# Side-chain chemistry at a minibinder interface with a PRD domain protein

A surface that mixes hydrocarbon with polar and charged groups poses a double problem: a binder must cover the nonpolar parts while leaving the polar ones with partners or access to water. The largely helical site examined here, on the PRD domain protein (TIGR03582 family) of Dielma fastidiosa, was such a surface, with leucines and valines among histidines, asparagines and charges of both signs. All structures and outcomes below were computed predictions, and none was checked by experiment.

Target sequence: MKLKYLDTILNNSDVSAEVSEEIVRCMKQVDEKLKQLKIEFSDENAEMVFTNHLVALTKRILSKEFIPDLDDSLMEGVSLQAMQLSEELVKDLFESHGCEVNKSELFLVATHIQLYLENRKDGKNNE

Starting minibinder sequence: SNELRKIFLAILEAFMGNPKLSDLLQDISSLMYFRFMRAMRRGGDEEELEKIIEEFLKLAGKFIEEGEDEGEAEFLEEIAEALRERR

Backbone model:
């Protein structure tokens, strides 16, 4: 995750300085977990989309206002591994803010992980 | 399909660069990015890719209508029209 995108994203959001500081702290913790899990996104667009999503997720966690349950047809296409990594990545973000882990939110995070997993297989073939 | 990829990414960048759109559309953007990129990887034809972009614009339009922001609705319609005129 590219923390430099945080300034642009947070300048585009109408949040207080206190909320902005908490979001930065949360994103640094997520970035540390990405490094522990050795997850690297393939290009700047992938990193920007992921970073923007994680900021939005963090704002929802802070306000305790989550997305509606997604239709099953929309929740297709991610592997069990992507869902497990998604939970490992963000479970503490939910729980440290008094929230239960939300399956639809996990799925949306897992879409980024699934793309990473698919690109990693291509990279291994080129090594 | 490189043309459609560029159009899709331009829409994403426009949404993320606009504070009102960024807050409203971040989840939809992530889902549509996932669906679009996987369809491209699987060799999806241009009709399939265009449908994904159109679905993205429809969902975004619904969120903007709830916010009652006419400027964003015009922006989305201009993008939708440009997509239709592409081919």
């Amino acid at each position: 995750m590219k923390l430099k995108y945080l300034d642009t994203i947070l300048n585009n959001s109408d949040v207080s300085a206190e909320v902005s500081e908490e979001i930065v702290r949360c994103m640094k913790q997520v970035d540390e977990k990405l490094k522990q899990l050795k997850i690297e996104f393939s290009d700047e667009n992938a990193e920007m989309v992921f970073t923007n999503h994680l900021v939005a997720l963090t704002k929802r966690i802070l306000s305790k206002e989550f997305i509606p349950d997604l239709d099953d047809s929309l929740m297709e296409g991610v592997s069990l591994q992507a869902m497990q990594l998604s939970e490992e990545l963000v479970k503490d973000l939910f729980e440290s803010h008094g929230c239960e882990v939300n399956k639809s939110e996990l799925f949306l995070v897992a879409t980024h992980i699934q793309l990473y997993l698919e690109n990693r297989k291509d990279g291994k073939n080129n090594e | 399909s490189n043309e459609l990829r560029k159009i899709f990414l331009a829409i994403l960048e426009a949404f993320m660069g606009n504070p009102k759109l960024s807050d409203l559309l971040q989840d939809i953007s992530s889902l549509m990015y996932f669906r679009f990129m996987r369809a491209m990887r699987r060799g999806g034809d241009e009709e399939e890719l265009e449908k994904i972009i159109e679905e993205f614009l429809k969902l975004a339009g619904k969120f903007i209508e709830e916010g009652e922001d006419e400027g964003e609705a015009e922006f989305l319609e201009e993008i939708a029209e440009a997509l239709r005129e592409r081919r």

In the starting model, binder helix 2 ran from target N12 and the basic K59/R60 pair, across L108 and L115, to the acidic E118 and D122. Binder helix 1 lay against target N45, M48, V49 and N52. All mutations were in the binder, and each variant was made from and compared with the template, meaning the best design at that point.

## The middle of helix 2 and its flanks

Following L12V/S30T, the target was predicted to be bound better than by the starting template. Binder S30 had hydrogen-bonded to target H112, whereas T30 packed against H53, L108 and H112. In helix 1, L12 had grazed target V49, and V12 only brushed M48 and V49. The extra methyl group of threonine plausibly improved the fit, although the two mutations were not separated. Both were carried forward.

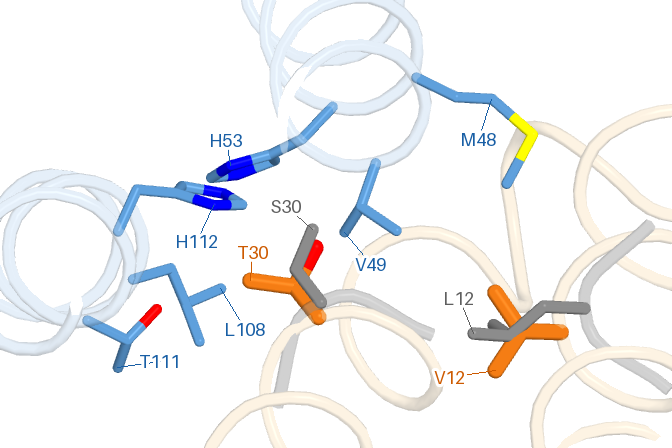
S30T and L12V near target M48, V49, H53, L108 and H112, with old side chains in gray, new ones in orange and target residues in blue. Only one of the repeated predictions is pictured each time, with dashes for its possible hydrogen bonds; the description keeps to bonds found in a majority of the models.

Against the target, the L31G/F34M variant performed far worse than the template in the predictions. Binder L31 had rested on target L74 and F107, and binder F34 on G77, V78, T111, Q114 and L115. The variant could not be placed reliably, so its contacts were unknown. Removing one side chain and exchanging a rigid ring for a flexible chain probably sacrificed much of this packing.

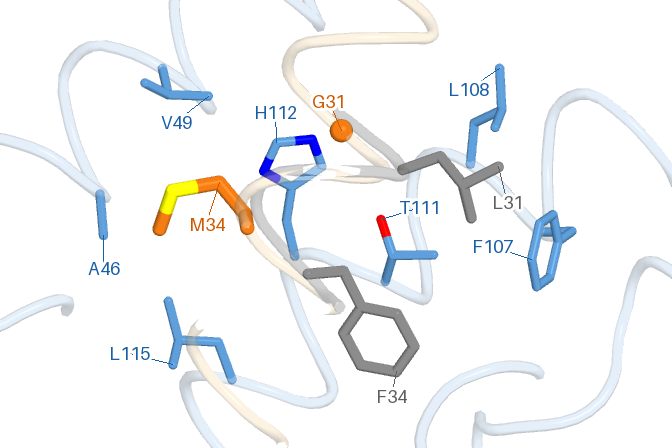
F34M and L31G with target F107, L108, T111, H112 and L115.

The L9I/R41A variant's predicted engagement with the target weakened. Binder L9 had touched target N45, while binder R41 had formed salt bridges with E118 and D122 and a hydrogen bond to the E118 backbone. No dependable bound arrangement emerged. Alanine has little reach, and isoleucine branches close to the helix backbone, so either mutation could have contributed.

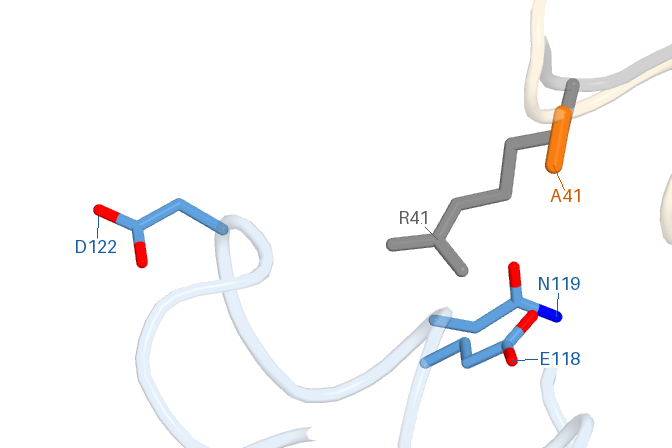
R41A beside target E118, N119 and D122.

After R5K/T30S, the target was expected to be bound less well than by the template. Binder position 5 stayed peripheral, trading a faint contact with target N45 for one with D43. S30 regained its hydrogen bond to target H112 and still met H53, but no longer packed against L108, and binder F34 lost target V78. This supported a preference for threonine's bulk, though R5K prevented a clean assignment.

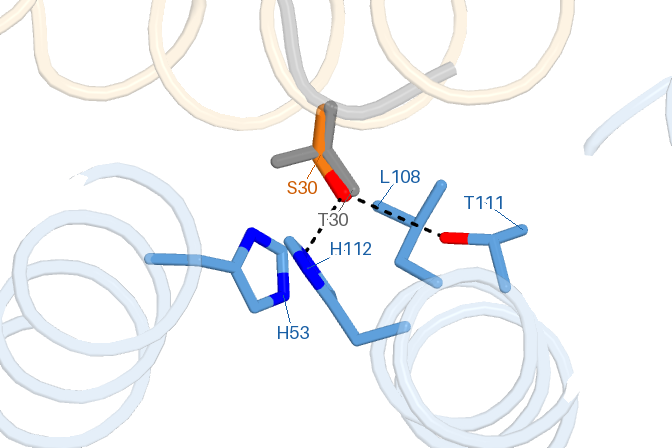
T30S among target H53, L108, T111 and H112.

In the calculations, D23E/Y33L fared far worse than the template. Binder D23 had paired with target K59, and binder Y33 had covered V49 and L115 while hydrogen-bonding to the A46 backbone. The variant's position on the target was uncertain. Glutamate preserved the charge, whereas leucine removed both ring and hydroxyl, making Y33L the larger chemical change, although its effect was not isolated.

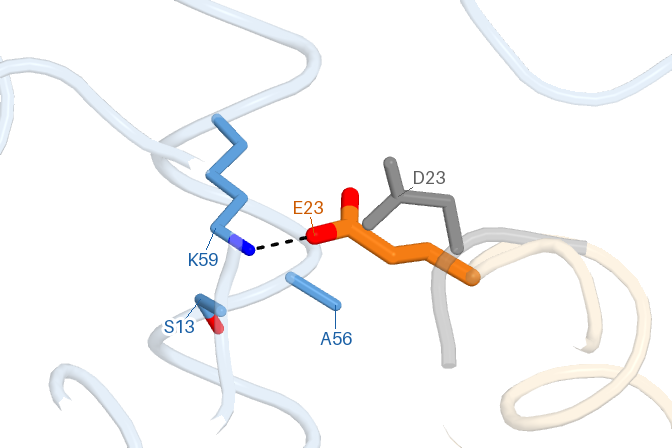
D23E near target S13, A56 and K59.

## The charged margins and the aromatic positions

The D23E/R41M variant's modelled engagement remained about steady, and the template was retained. Binder E23 kept the salt bridge to target K59. M41 gave up the arginine's salt bridges and hydrogen bond but lay against target E118 and N119. Elsewhere, binder Q26 left target A56, binder Y33 lost its backbone hydrogen bond, and binder D27 no longer sat near the like charge of target E105. A positive charge at position 41 thus appeared dispensable in this combination.

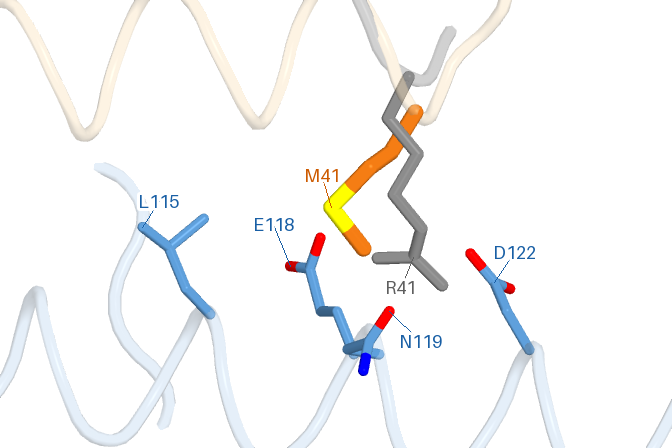
R41M alongside target L115, E118, N119 and D122.

With L31W/R41H, predicted binding fell far below that of the template. No trustworthy complex showed what replaced the contacts of binder L31 with target L74 and F107, or of binder R41 with E118 and D122. Tryptophan may have been too large for the leucine's space, and histidine may have lacked the flexibility to lie along the acidic margin.

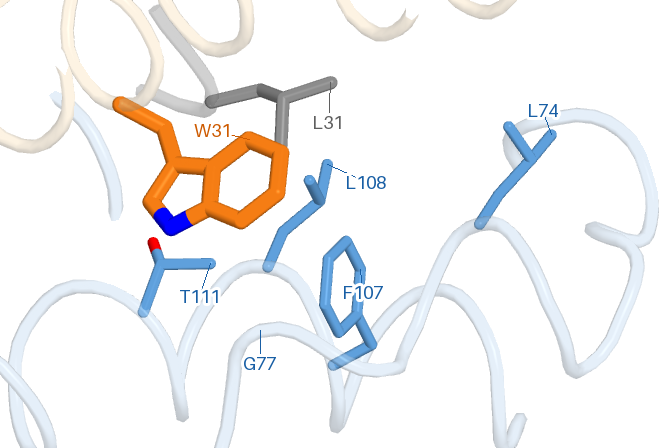
L31W with target L74, G77, F107, L108 and T111.

Against the target, G17F/Y33F was computed to perform worse than the template. Binder G17 had scarcely reached target N12, whereas F17 settled on M48, which binder E13 no longer contacted. F33 still covered target V49 and L115 but could not hydrogen-bond to A46, and binder Q26 lost target A56. Either the missing hydroxyl or the new bulk on helix 1 might have been responsible.

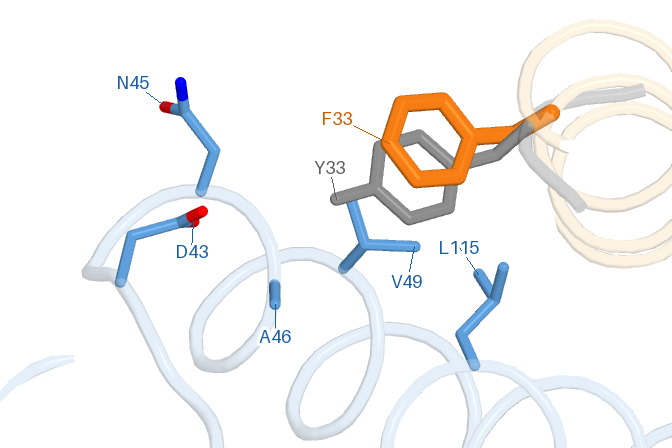
Y33F near target D43, N45, A46, V49 and L115.

The L31F/F34Y variant's engagement with the target was predicted to fade. Binder L31 and F34 had together spanned the target surface from L74 and F107 to V78 and L115, and their replacements gave no well-defined complex. Both side chains grew, and one gained a hydroxyl that would be costly to bury unpaired, suggesting a poorer match in size or polarity.

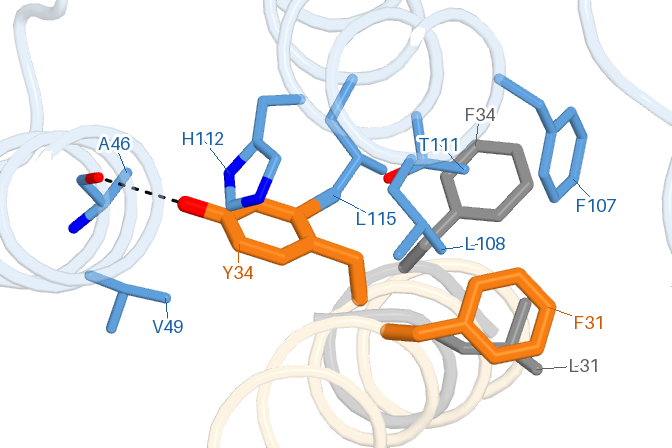
F34Y and L31F with target F107, L108, T111, H112 and L115.

Following D27Y/Y33E, the target was expected to be bound worse than by the template. Binder D27 had formed a salt bridge with target R60 and touched L108, albeit near the acidic E105, while binder Y33 had shielded V49 and L115. The new contacts could not be established. A carboxylate seemed ill suited to that nonpolar surface, but the bulk and lost charge at position 27 may also have mattered.

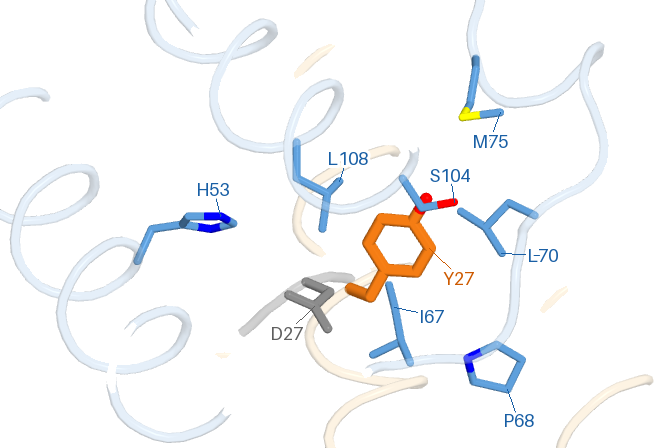
D27Y amid target H53, I67, P68, L70 and L108.

## Helix 1 and the edges of helix 2

The M16I/R35K variant performed below the template in the predictions. Binder M16 had lain across target V49 and N52, while binder R35 had only skimmed S73 and L74. The variant had no reliable placement. Shorter, branched isoleucine may have followed the surface less readily than methionine, although a contribution from R35K could not be excluded.

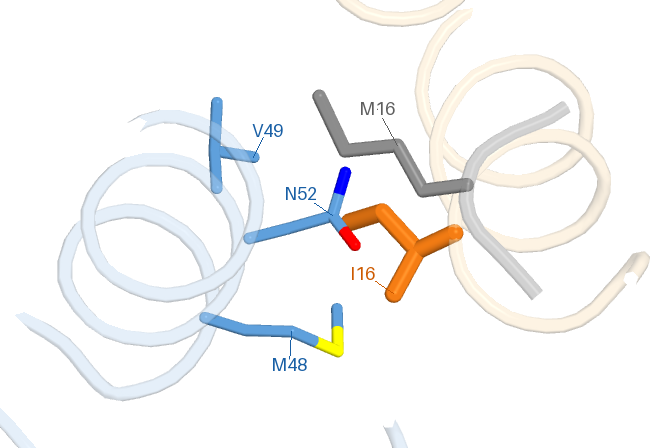
M16I beside target M48, V49 and N52.

The R35Y variant's computed engagement with the target declined. The original arginine had made only glancing contact with target S73 and L74, and no convincing complex was obtained with tyrosine. The contacts did not explain this result.

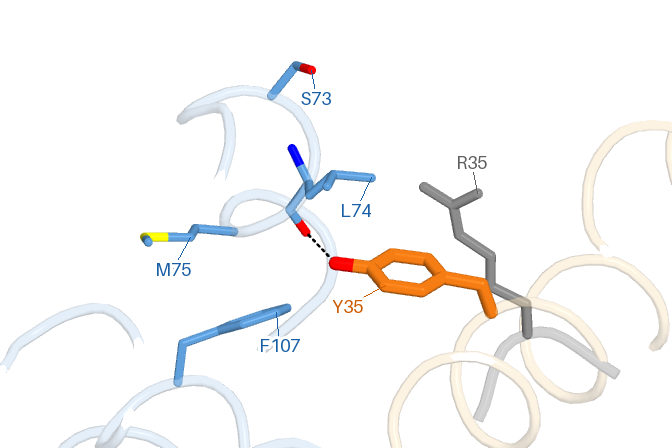
R35Y near target S73, L74, M75 and F107.

After Q26E/R41L, the target was predicted to be bound better than by the template. Binder E26 rested on target A56, as glutamine had, while L41 touched target N119 in place of the arginine's contacts with E118 and D122. Binder R42 now formed a salt bridge with target E118, and binder R38 exchanged its own bridge to that residue for packing. Binder L9 and E13 lost target N45 and M48, respectively. A neighbouring arginine apparently could serve the acidic margin, and the added negative charge may have suited nearby target K59 and R60. Neither mutation was tested alone, and both entered the template.

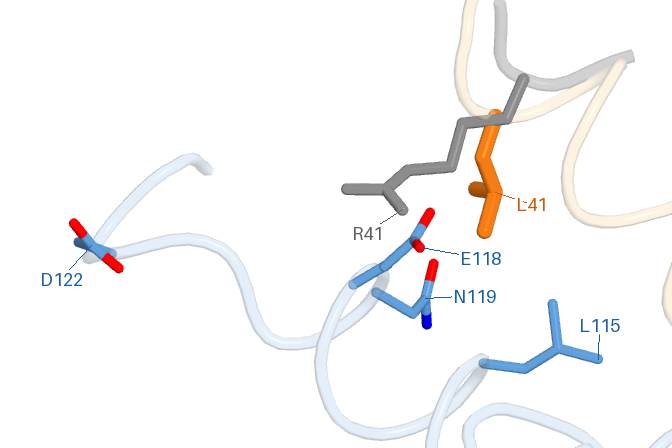
R41L alongside target L115, E118, N119 and D122.

## The aromatic pair and the start of helix 2

Against the target, Y33F was computed to perform far worse than the new template. Binder F33 kept the tyrosine's contacts with target V49 and L115 and added A46, while binder M16 lost target H53. This single mutation isolated the hydroxyl as important. However, the earlier hydrogen bond to A46 was absent from this template's model, so the contacts did not account for the size of the loss.

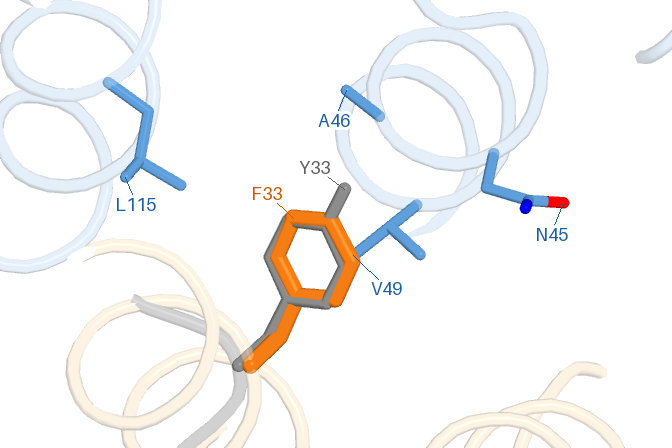
Y33F with target N45, A46, V49 and L115.

The D23E/F34L variant's predicted engagement dropped sharply. In the template, binder D23 had leaned on target R60, and binder F34 had linked the target loop at G77 and V78 to the helix bearing T111, Q114 and L115. The variant's binding geometry remained unresolved. Leucine was perhaps too small to span that surface. D23E had been tolerated alongside R41M, but on an earlier template, so it could not be cleared.

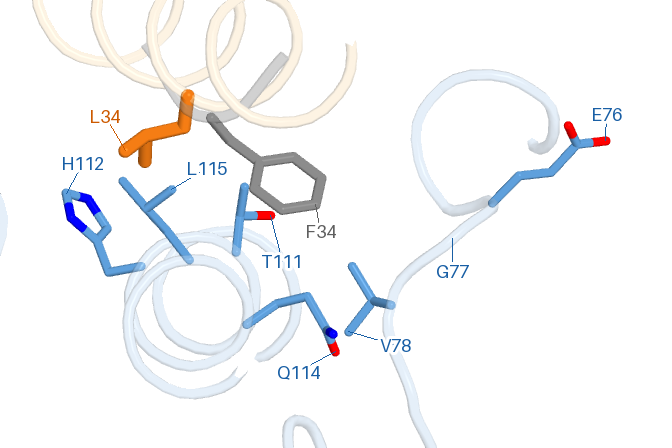
F34L among target G77, V78, T111, Q114 and L115.

With D23I/E26P, modelled binding was weaker than with the template. Binder I23 lost target R60 and found no consistent partner. P26 kept target A56 and added N52, binder Y33 gained target A46, and binder M16 shifted from target H53 to M48. The new contacts may have been outweighed by removing acids near a basic patch, or by placing proline, which lacks a backbone hydrogen-bond donor, in a helix.

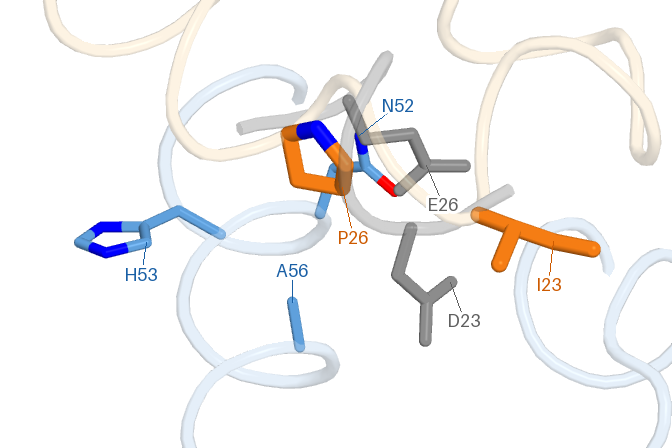
D23I and E26P near target N52, H53 and A56, with the old binder superimposed on the new pose.

The D23Q variant fared worse than the template in the calculations. Binder Q23 packed against target R60 as aspartate had, and binder M16 lost target H53. With local packing preserved, the loss of negative charge near target K59 and R60 was a plausible cause, consistent with the variant containing D23I.

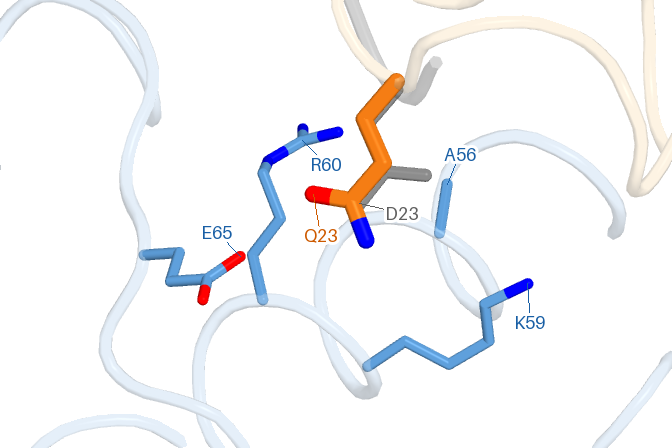
D23Q beside target A56, K59, R60 and E65.

The P19T/L24I variant's engagement was predicted to hold roughly steady, and neither mutation was kept. Binder P19 had rested on target N12, whereas T19 hydrogen-bonded to its backbone and touched target S13. I24 lost the leucine's contact with target I67. Among other shifts, binder E26 gained a hydrogen bond to target H53, and binder D27 lost its salt bridge to target R60. Gains and losses appeared to cancel.

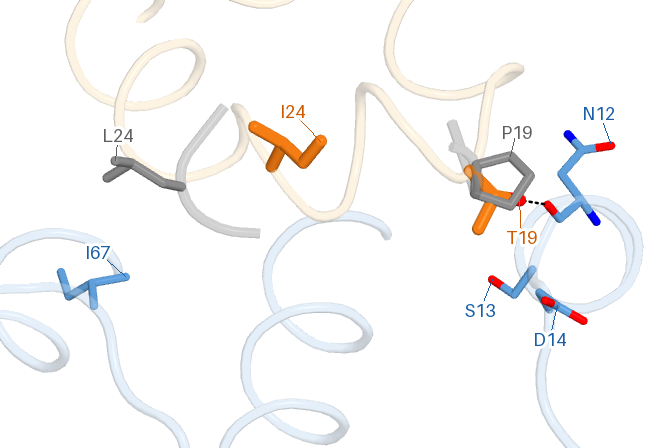
P19T and L24I with target N12, S13, D14 and I67.

Following S22N, the target was expected to be bound better than by the template. Binder S22 had lacked a stable partner, whereas N22 hydrogen-bonded to target N52, probably because its amide reached farther than the serine hydroxyl. Binder L9 regained target N45, binder M16 moved from target H53 to M48, and binder E26 packed against H53. Binder D27 lost both its attraction to target R60 and its unfavourable approach to E105. The benefit belonged to this single mutation, though it may have come partly through these adjustments. S22N was carried forward.

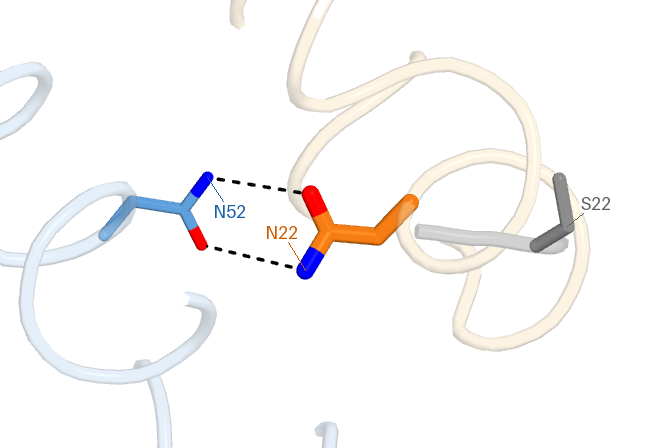
S22N and target N52, with the old binder superimposed on the new pose.

## The interface as a whole

The best design overall carried L12V/S22N/Q26E/S30T/R41L. It was predicted to bind far better than the starting design, and its interface was modelled with confidence.

Final minibinder sequence: SNELRKIFLAIVEAFMGNPKLNDLLEDISTLMYFRFMRAMLRGGDEEELEKIIEEFLKLAGKFIEEGEDEGEAEFLEEIAEALRERR

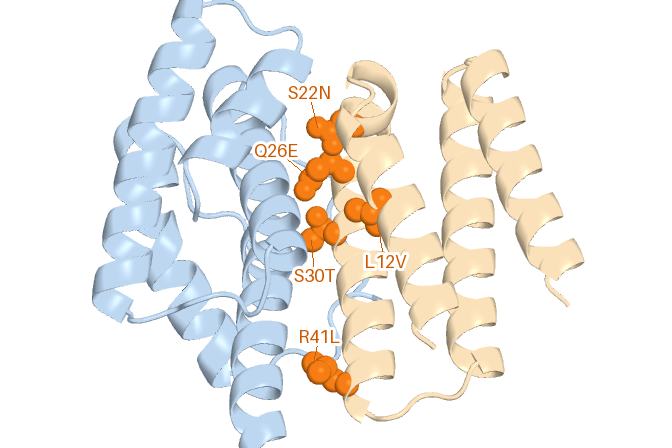
The final complex, with the target in pale blue, the binder in pale orange and the L12V/S22N/Q26E/S30T/R41L side chains as orange spheres.

The predictions favoured a binder built around a closely fitted face of helix 2: threonine at 30 against target H53, L108 and H112, leucine at 31 against target F107, tyrosine at 33 over target V49 and L115, and phenylalanine at 34 between the target's G77/V78 loop and the adjacent helix. The evidence was most direct for tyrosine, since the other positions changed only in paired mutations. Methionine at 16 extended the packing from helix 1.

Around this centre, the predictions favoured an asparagine at 22 to pair with target N52, and acids at 23 and 26, which formed salt bridges with target K59 and R60 in the final model. At the opposite end, binder R38 and R42 paired with target E118, and position 41 accommodated leucine. The changes to avoid were removing the hydroxyl at binder position 33, neutralising position 23 and placing tyrosine at 35. With less certainty, the predictions also argued against shrinking or enlarging the side chains at 31 and 34, and against proline at 26.